Researcher: The target is elongation factor Tu from Ralstonia, possibly a single domain of it: MKPDAIIKVRFFTTAEGGRNTAVEGQFYACPLFVEGEGQGFDCRLLLEGQRLELGSTYEVPVKFLYREPALSKLAVGKHVLLWEGRDVAKGQVIKIADEP

The starting minibinder is: MKKEEKEADKILKKLEKKYGPIPKNAKEDIIKYALEVIKELAKIYAKSKNKDMKEFLKELIRFYIEVGKEFPEYRKKFEKLLKEFN

Where does it sit?

Modeller: Across the target's strands and adjoining loops. The binder's third helix covers target Arg44, Leu65 and Pro31, its first helix meets Tyr66 and Pro69, and its second reaches Trp83. All structures and shifts in binding here are computed predictions, not measurements. Each variant is compared with the reference, the best design so far.

Researcher: What does Leu12→Tyr + Phe56→Lys do?

Modeller: It comes out far behind in the prediction. Leu12 rested on target Tyr66 and Pro69, and Phe56 on Cys43, Arg44 and Lys63 through Leu65. The variant cannot be placed reliably, so its contacts explain nothing, though lysine plausibly suits that positively charged neighbourhood poorly.

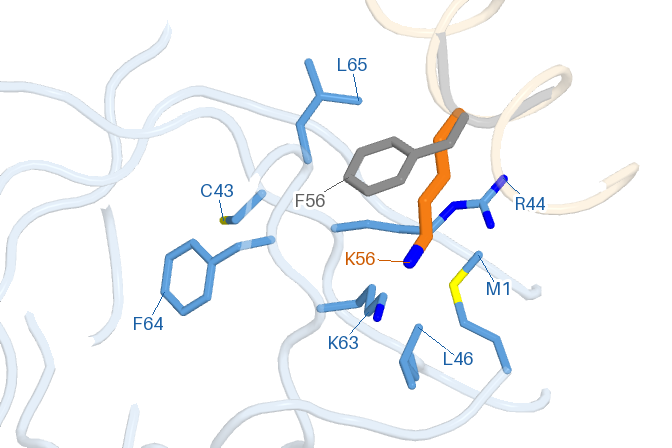
Phe56→Lys, overlaid on the reference pose near target Arg44, Lys63 and Leu65, with the old side chain gray, the new orange and target residues blue. Here and below, any dashes link polar atoms that lie close in one sampled model; only those that persist from model to model count as bonds in the text.

Researcher: And Leu57→Asn + Leu60→Gly, in the third helix?

Modeller: Predicted binding is much weaker. Both leucines touched target Leu65, and Leu60 also met Ala29 and Asp42. Asn57 makes no lasting contact, Gly60 only grazes the target, and the pose moves. Losing hydrophobic bulk probably matters, and glycine may loosen the helix.

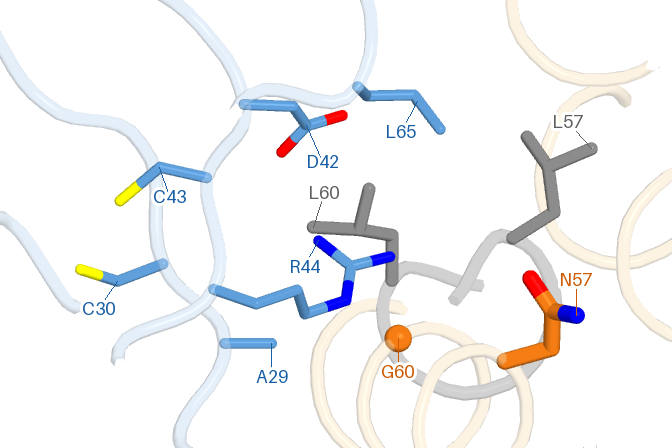
Leu57→Asn + Leu60→Gly beside target Ala29, Asp42 and Leu65.

Researcher: What about Asp52→Tyr + Glu59→Met?

Modeller: It falls far behind in the prediction. Tyr52 adds contact with target Arg44, but Met59, lying against target Phe27 and Ala29, cannot keep Glu59's salt bridge to that arginine. The lost charge pair may outweigh the new packing.

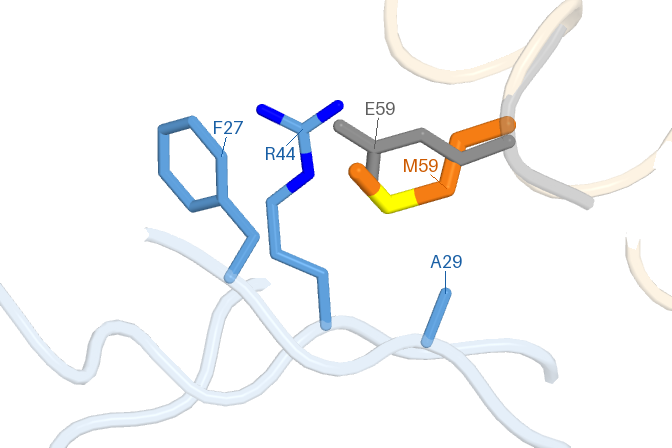
Glu59→Met beside target Phe27, Ala29 and Arg44.

Researcher: Suppose two neighbours swap: Phe56→Leu + Leu57→Phe?

Modeller: Predicted binding weakens. Leu56 keeps target Arg44 and Leu65 but misses Cys43, Lys63 and Phe64, while Phe57 still reaches only Leu65. The ring seems more useful at 56.

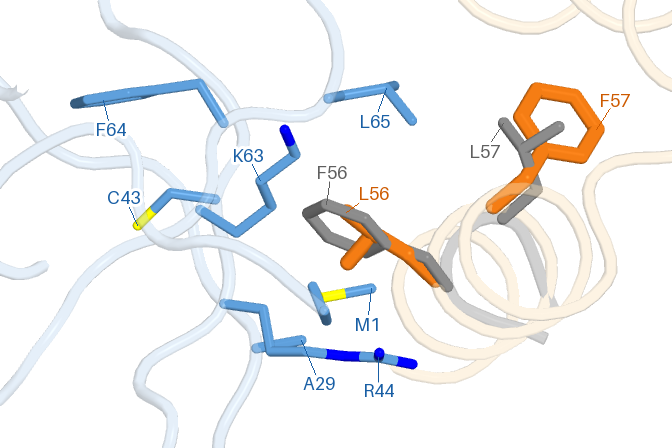
Phe56→Leu + Leu57→Phe near target Arg44, Phe64 and Leu65.

Researcher: How does Asp9→Lys + Phe56→Trp fare?

Modeller: It comes out behind in the prediction, although Lys9 forms a salt bridge with target Glu68 and Trp56 retains phenylalanine's partners. Binder contacts with target Pro69, Tyr66 and Met1 are lost, so either change may disturb the wider fit.

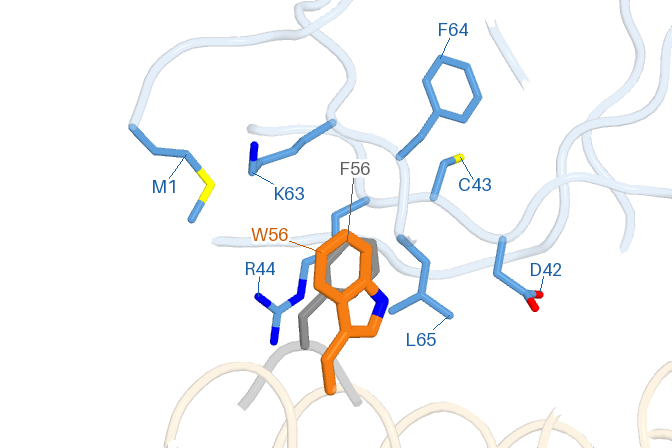
Phe56→Trp among target Cys43, Arg44, Lys63 and Leu65.

Researcher: And Glu55→Asp + Phe63→Asn?

Modeller: The prediction puts it far behind. Binder position 55 hardly reaches the target either way. Binder Phe63, however, spanned target Cys30, Pro31, Trp83 and Glu84, and Asn63 keeps only Cys30. A small polar group probably leaves this largely nonpolar patch uncovered.

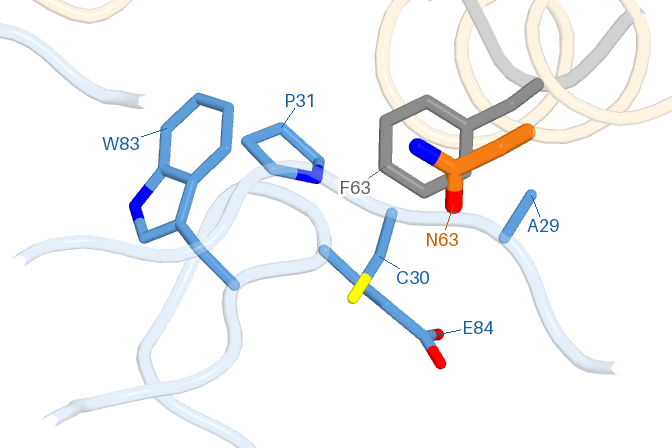
Phe63→Asn near target Cys30, Pro31 and Trp83.

Researcher: What happens with Asp9→Ile + Phe56→Gln?

Modeller: Much weaker predicted binding. Position 9 trades target Glu68 and Pro69 for Tyr66. Gln56 hydrogen-bonds to target Arg44 but loses Cys43, Lys63 and Phe64, and that bond seems a poor substitute for the ring's broad contact.

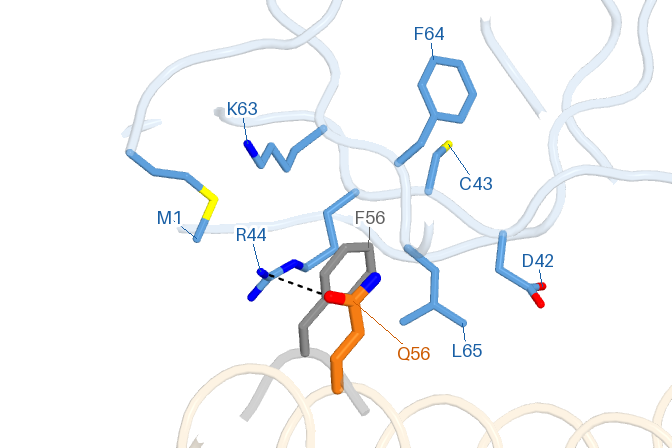
Phe56→Gln near target Arg44, Lys63 and Leu65.

Researcher: Pro21→Thr + Val37→Phe, in the binder's loop and second helix?

Modeller: That lands behind in the prediction. Thr21 still touches target Gly38, but binder Ile22 loses its backbone hydrogen bond there. Phe37 meets target Leu65 where valine met Tyr66. Either a looser loop or the added bulk could be responsible.

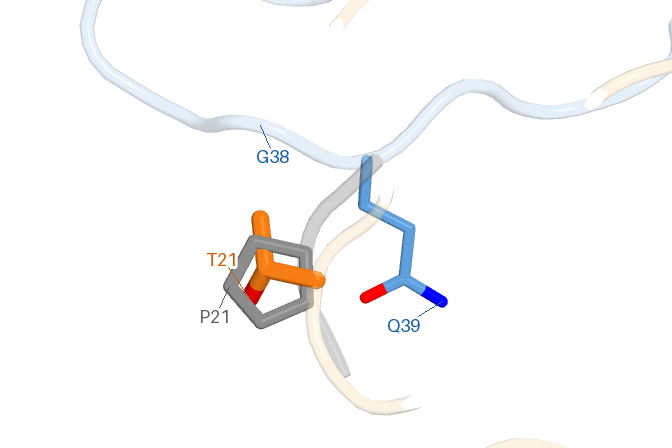
Pro21→Thr beside target Gly38 and Gln39.

Researcher: What about Leu12→Phe + Glu59→Asp?

Modeller: It comes out ahead in the prediction and becomes the reference. Phe12 keeps target Tyr66 and Pro69 and adds Gln39 and Phe41, plausibly filling this aromatic corner better. The shorter Asp59 gives up target Phe27 but preserves the Arg44 salt bridge. Their contributions cannot be separated.

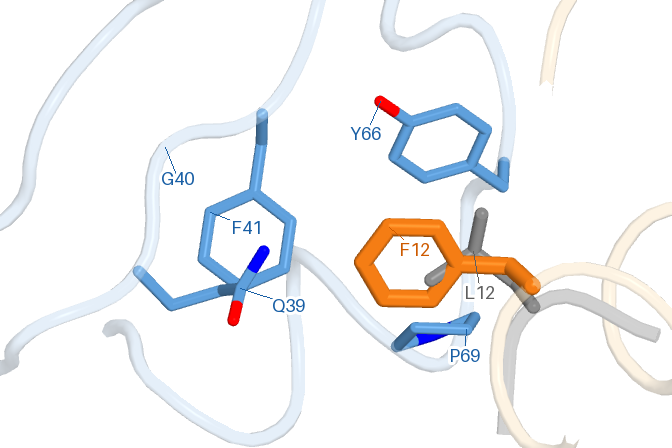
Leu12→Phe among target Gln39, Phe41, Tyr66 and Pro69.

Researcher: And Pro21→Ile + Ala34→Arg?

Modeller: Predicted binding is stronger, so both changes join the reference. Ala34 had no stable partner, whereas Arg34 makes a salt bridge with target Asp42 and hydrogen bonds to Tyr66 and the Gly40 backbone. Ile21 touches target Gln39 as well as Gly38. Together they seem to outweigh the loss of binder Ile22's backbone bond.

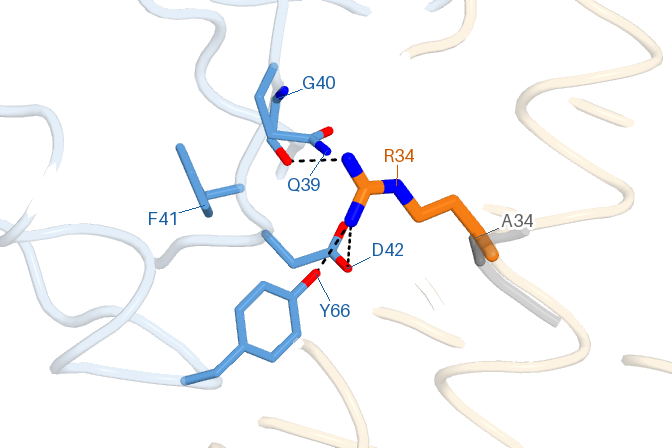
Ala34→Arg with target Gly40, Asp42 and Tyr66.

Researcher: How does Ile30→Arg + Phe56→Glu do?

Modeller: It trails far behind in the prediction. Arg30 keeps target Trp83 and adds Phe33. Glu56 gains a salt bridge with target Lys63 but abandons Met1, Cys43 and Phe64. Matching charge apparently cannot replace the ring's coverage, though Arg30 may share the blame.

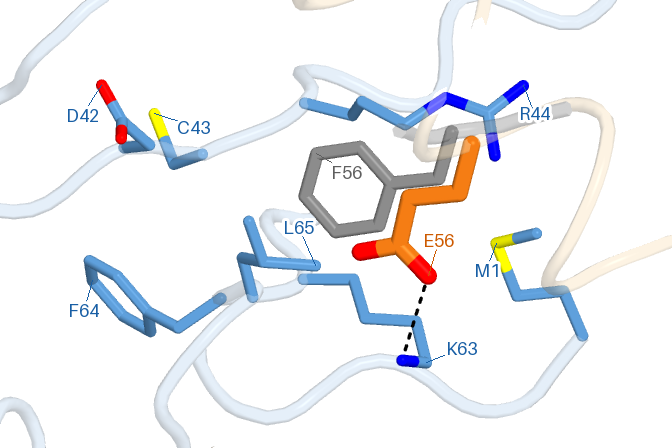
Phe56→Glu near target Arg44, Lys63 and Leu65.

Researcher: And Pro23→Gly + Phe56→Glu?

Modeller: Again predicted binding is much weaker. Pro23 had no regular contact, and Gly23 only brushes target Phe33 and Gly38. Glu56 makes the same trade of packing for a salt bridge, making it the likelier cause.

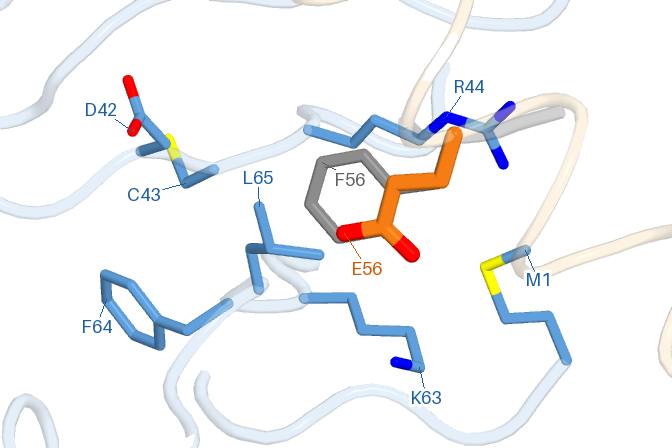
Phe56→Glu among target Cys43, Lys63 and Phe64.

Researcher: What does Ile30→Arg + Glu66→Lys give?

Modeller: Weaker predicted binding. Arg30 touches target Phe33 instead of Trp83, putting a charge against an aromatic surface that may prefer isoleucine. Binder position 66, previously out of contact, now pairs with target Glu84 but sits near the like-charged Arg19.

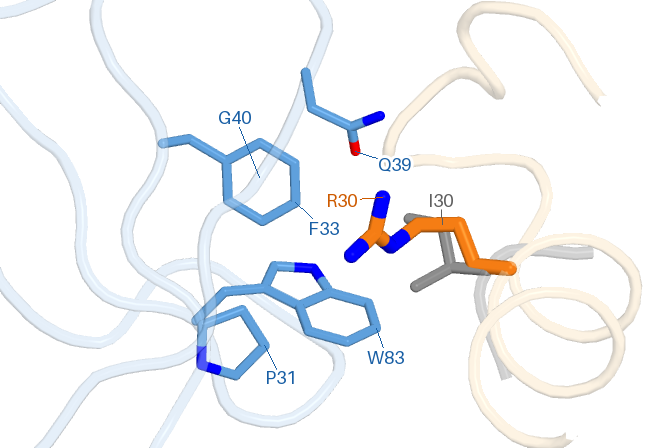
Ile30→Arg near target Pro31, Phe33 and Trp83.

Researcher: And Ile30→Arg + Asp59→Glu?

Modeller: It comes out far behind in the prediction. Arg30 touches target Phe33 and Trp83, and Glu59 keeps the Arg44 bridge while adding Ala29. These local contacts don't explain the drop, although binder Asp9 and Lys13 lose target Pro69.

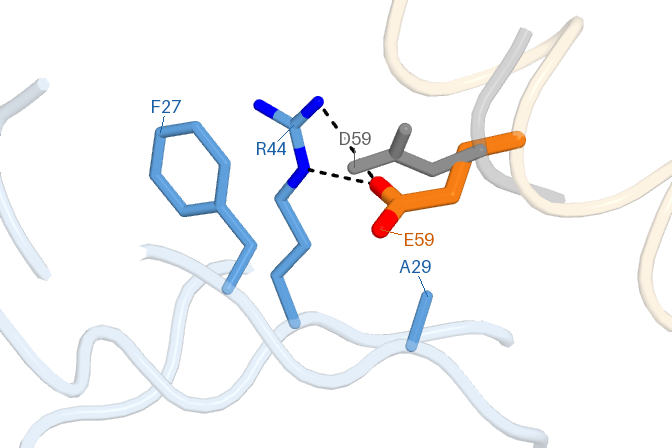
Asp59→Glu beside target Phe27, Ala29 and Arg44.

Researcher: What about Ile22→Val + Phe56→Glu?

Modeller: Predicted binding is far weaker. Valine skims target Gly38 just as isoleucine did, so suspicion falls on Glu56, which again bridges to target Lys63 while covering less surface.

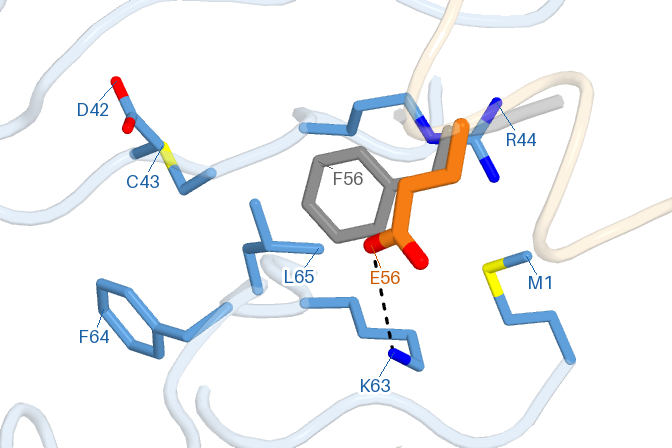
Phe56→Glu beside target Met1, Lys63 and Leu65.

Researcher: How about Ile38→Phe + Glu66→Lys?

Modeller: It comes out about level in the prediction, and the reference stays. Unlike isoleucine, Phe38 reaches target Asp42 and Leu65, but binder Met53 and Leu57 lose Leu65. Lys66 again lies between target Glu84 and Arg19. Gains and losses may cancel, which also hints that Arg30 was the costlier partner earlier.

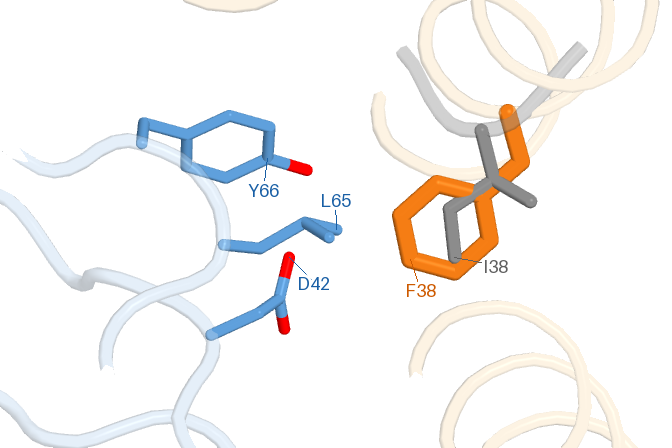
Ile38→Phe near target Asp42, Leu65 and Tyr66.

Researcher: And Glu16→Leu + Phe56→Glu?

Modeller: The prediction leaves it far behind. Leucine cannot keep Glu16's hydrogen bond to target Gln39, and Glu56 again sheds the ring's contacts. Large losses with such different partners point to Glu56.

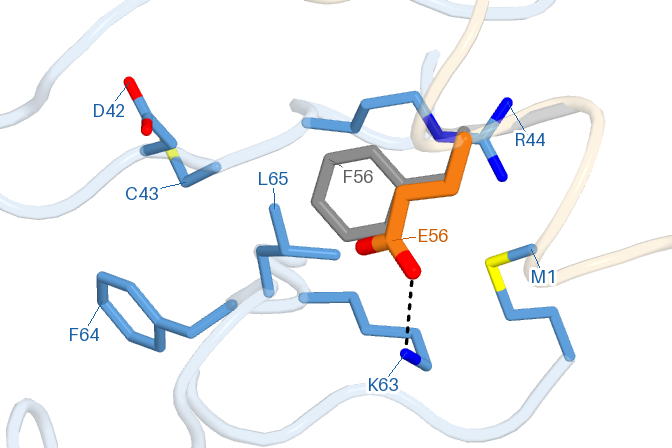
Phe56→Glu with target Arg44, Phe64 and Leu65.

Researcher: Which design is best overall?

Modeller: The one carrying Leu12→Phe + Pro21→Ile + Ala34→Arg + Glu59→Asp, which comes out ahead of the start with a confidently predicted interface: MKKEEKEADKIFKKLEKKYGIIPKNAKEDIIKYRLEVIKELAKIYAKSKNKDMKEFLKDLIRFYIEVGKEFPEYRKKFEKLLKEFN

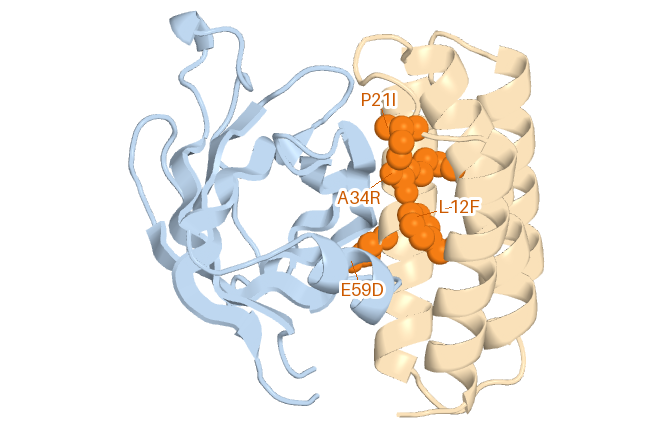
The final complex, with the target pale blue, the binder pale orange and side chains differing from the start as orange spheres.

Researcher: So what does this target want?

Modeller: Changes came in pairs, so preferences at single positions are inferences. The predictions favor a hydrophobic third helix: Phe56 over target Cys43, Arg44 and Lys63 through Leu65, leucines at 57 and 60 against Leu65, and Phe63 over Pro31 and Trp83. Around it, they favor Phe12 by target Phe41 and Tyr66, Ile21 by Gln39, and Ile30 on Trp83. Charges seem to work where they add to the packing, with Arg34 facing target Asp42 and Asp59 facing Arg44.

They disfavor arginine at 30, small or polar replacements in the hydrophobic patch, and every substitute tried for Phe56, even one offering a salt bridge.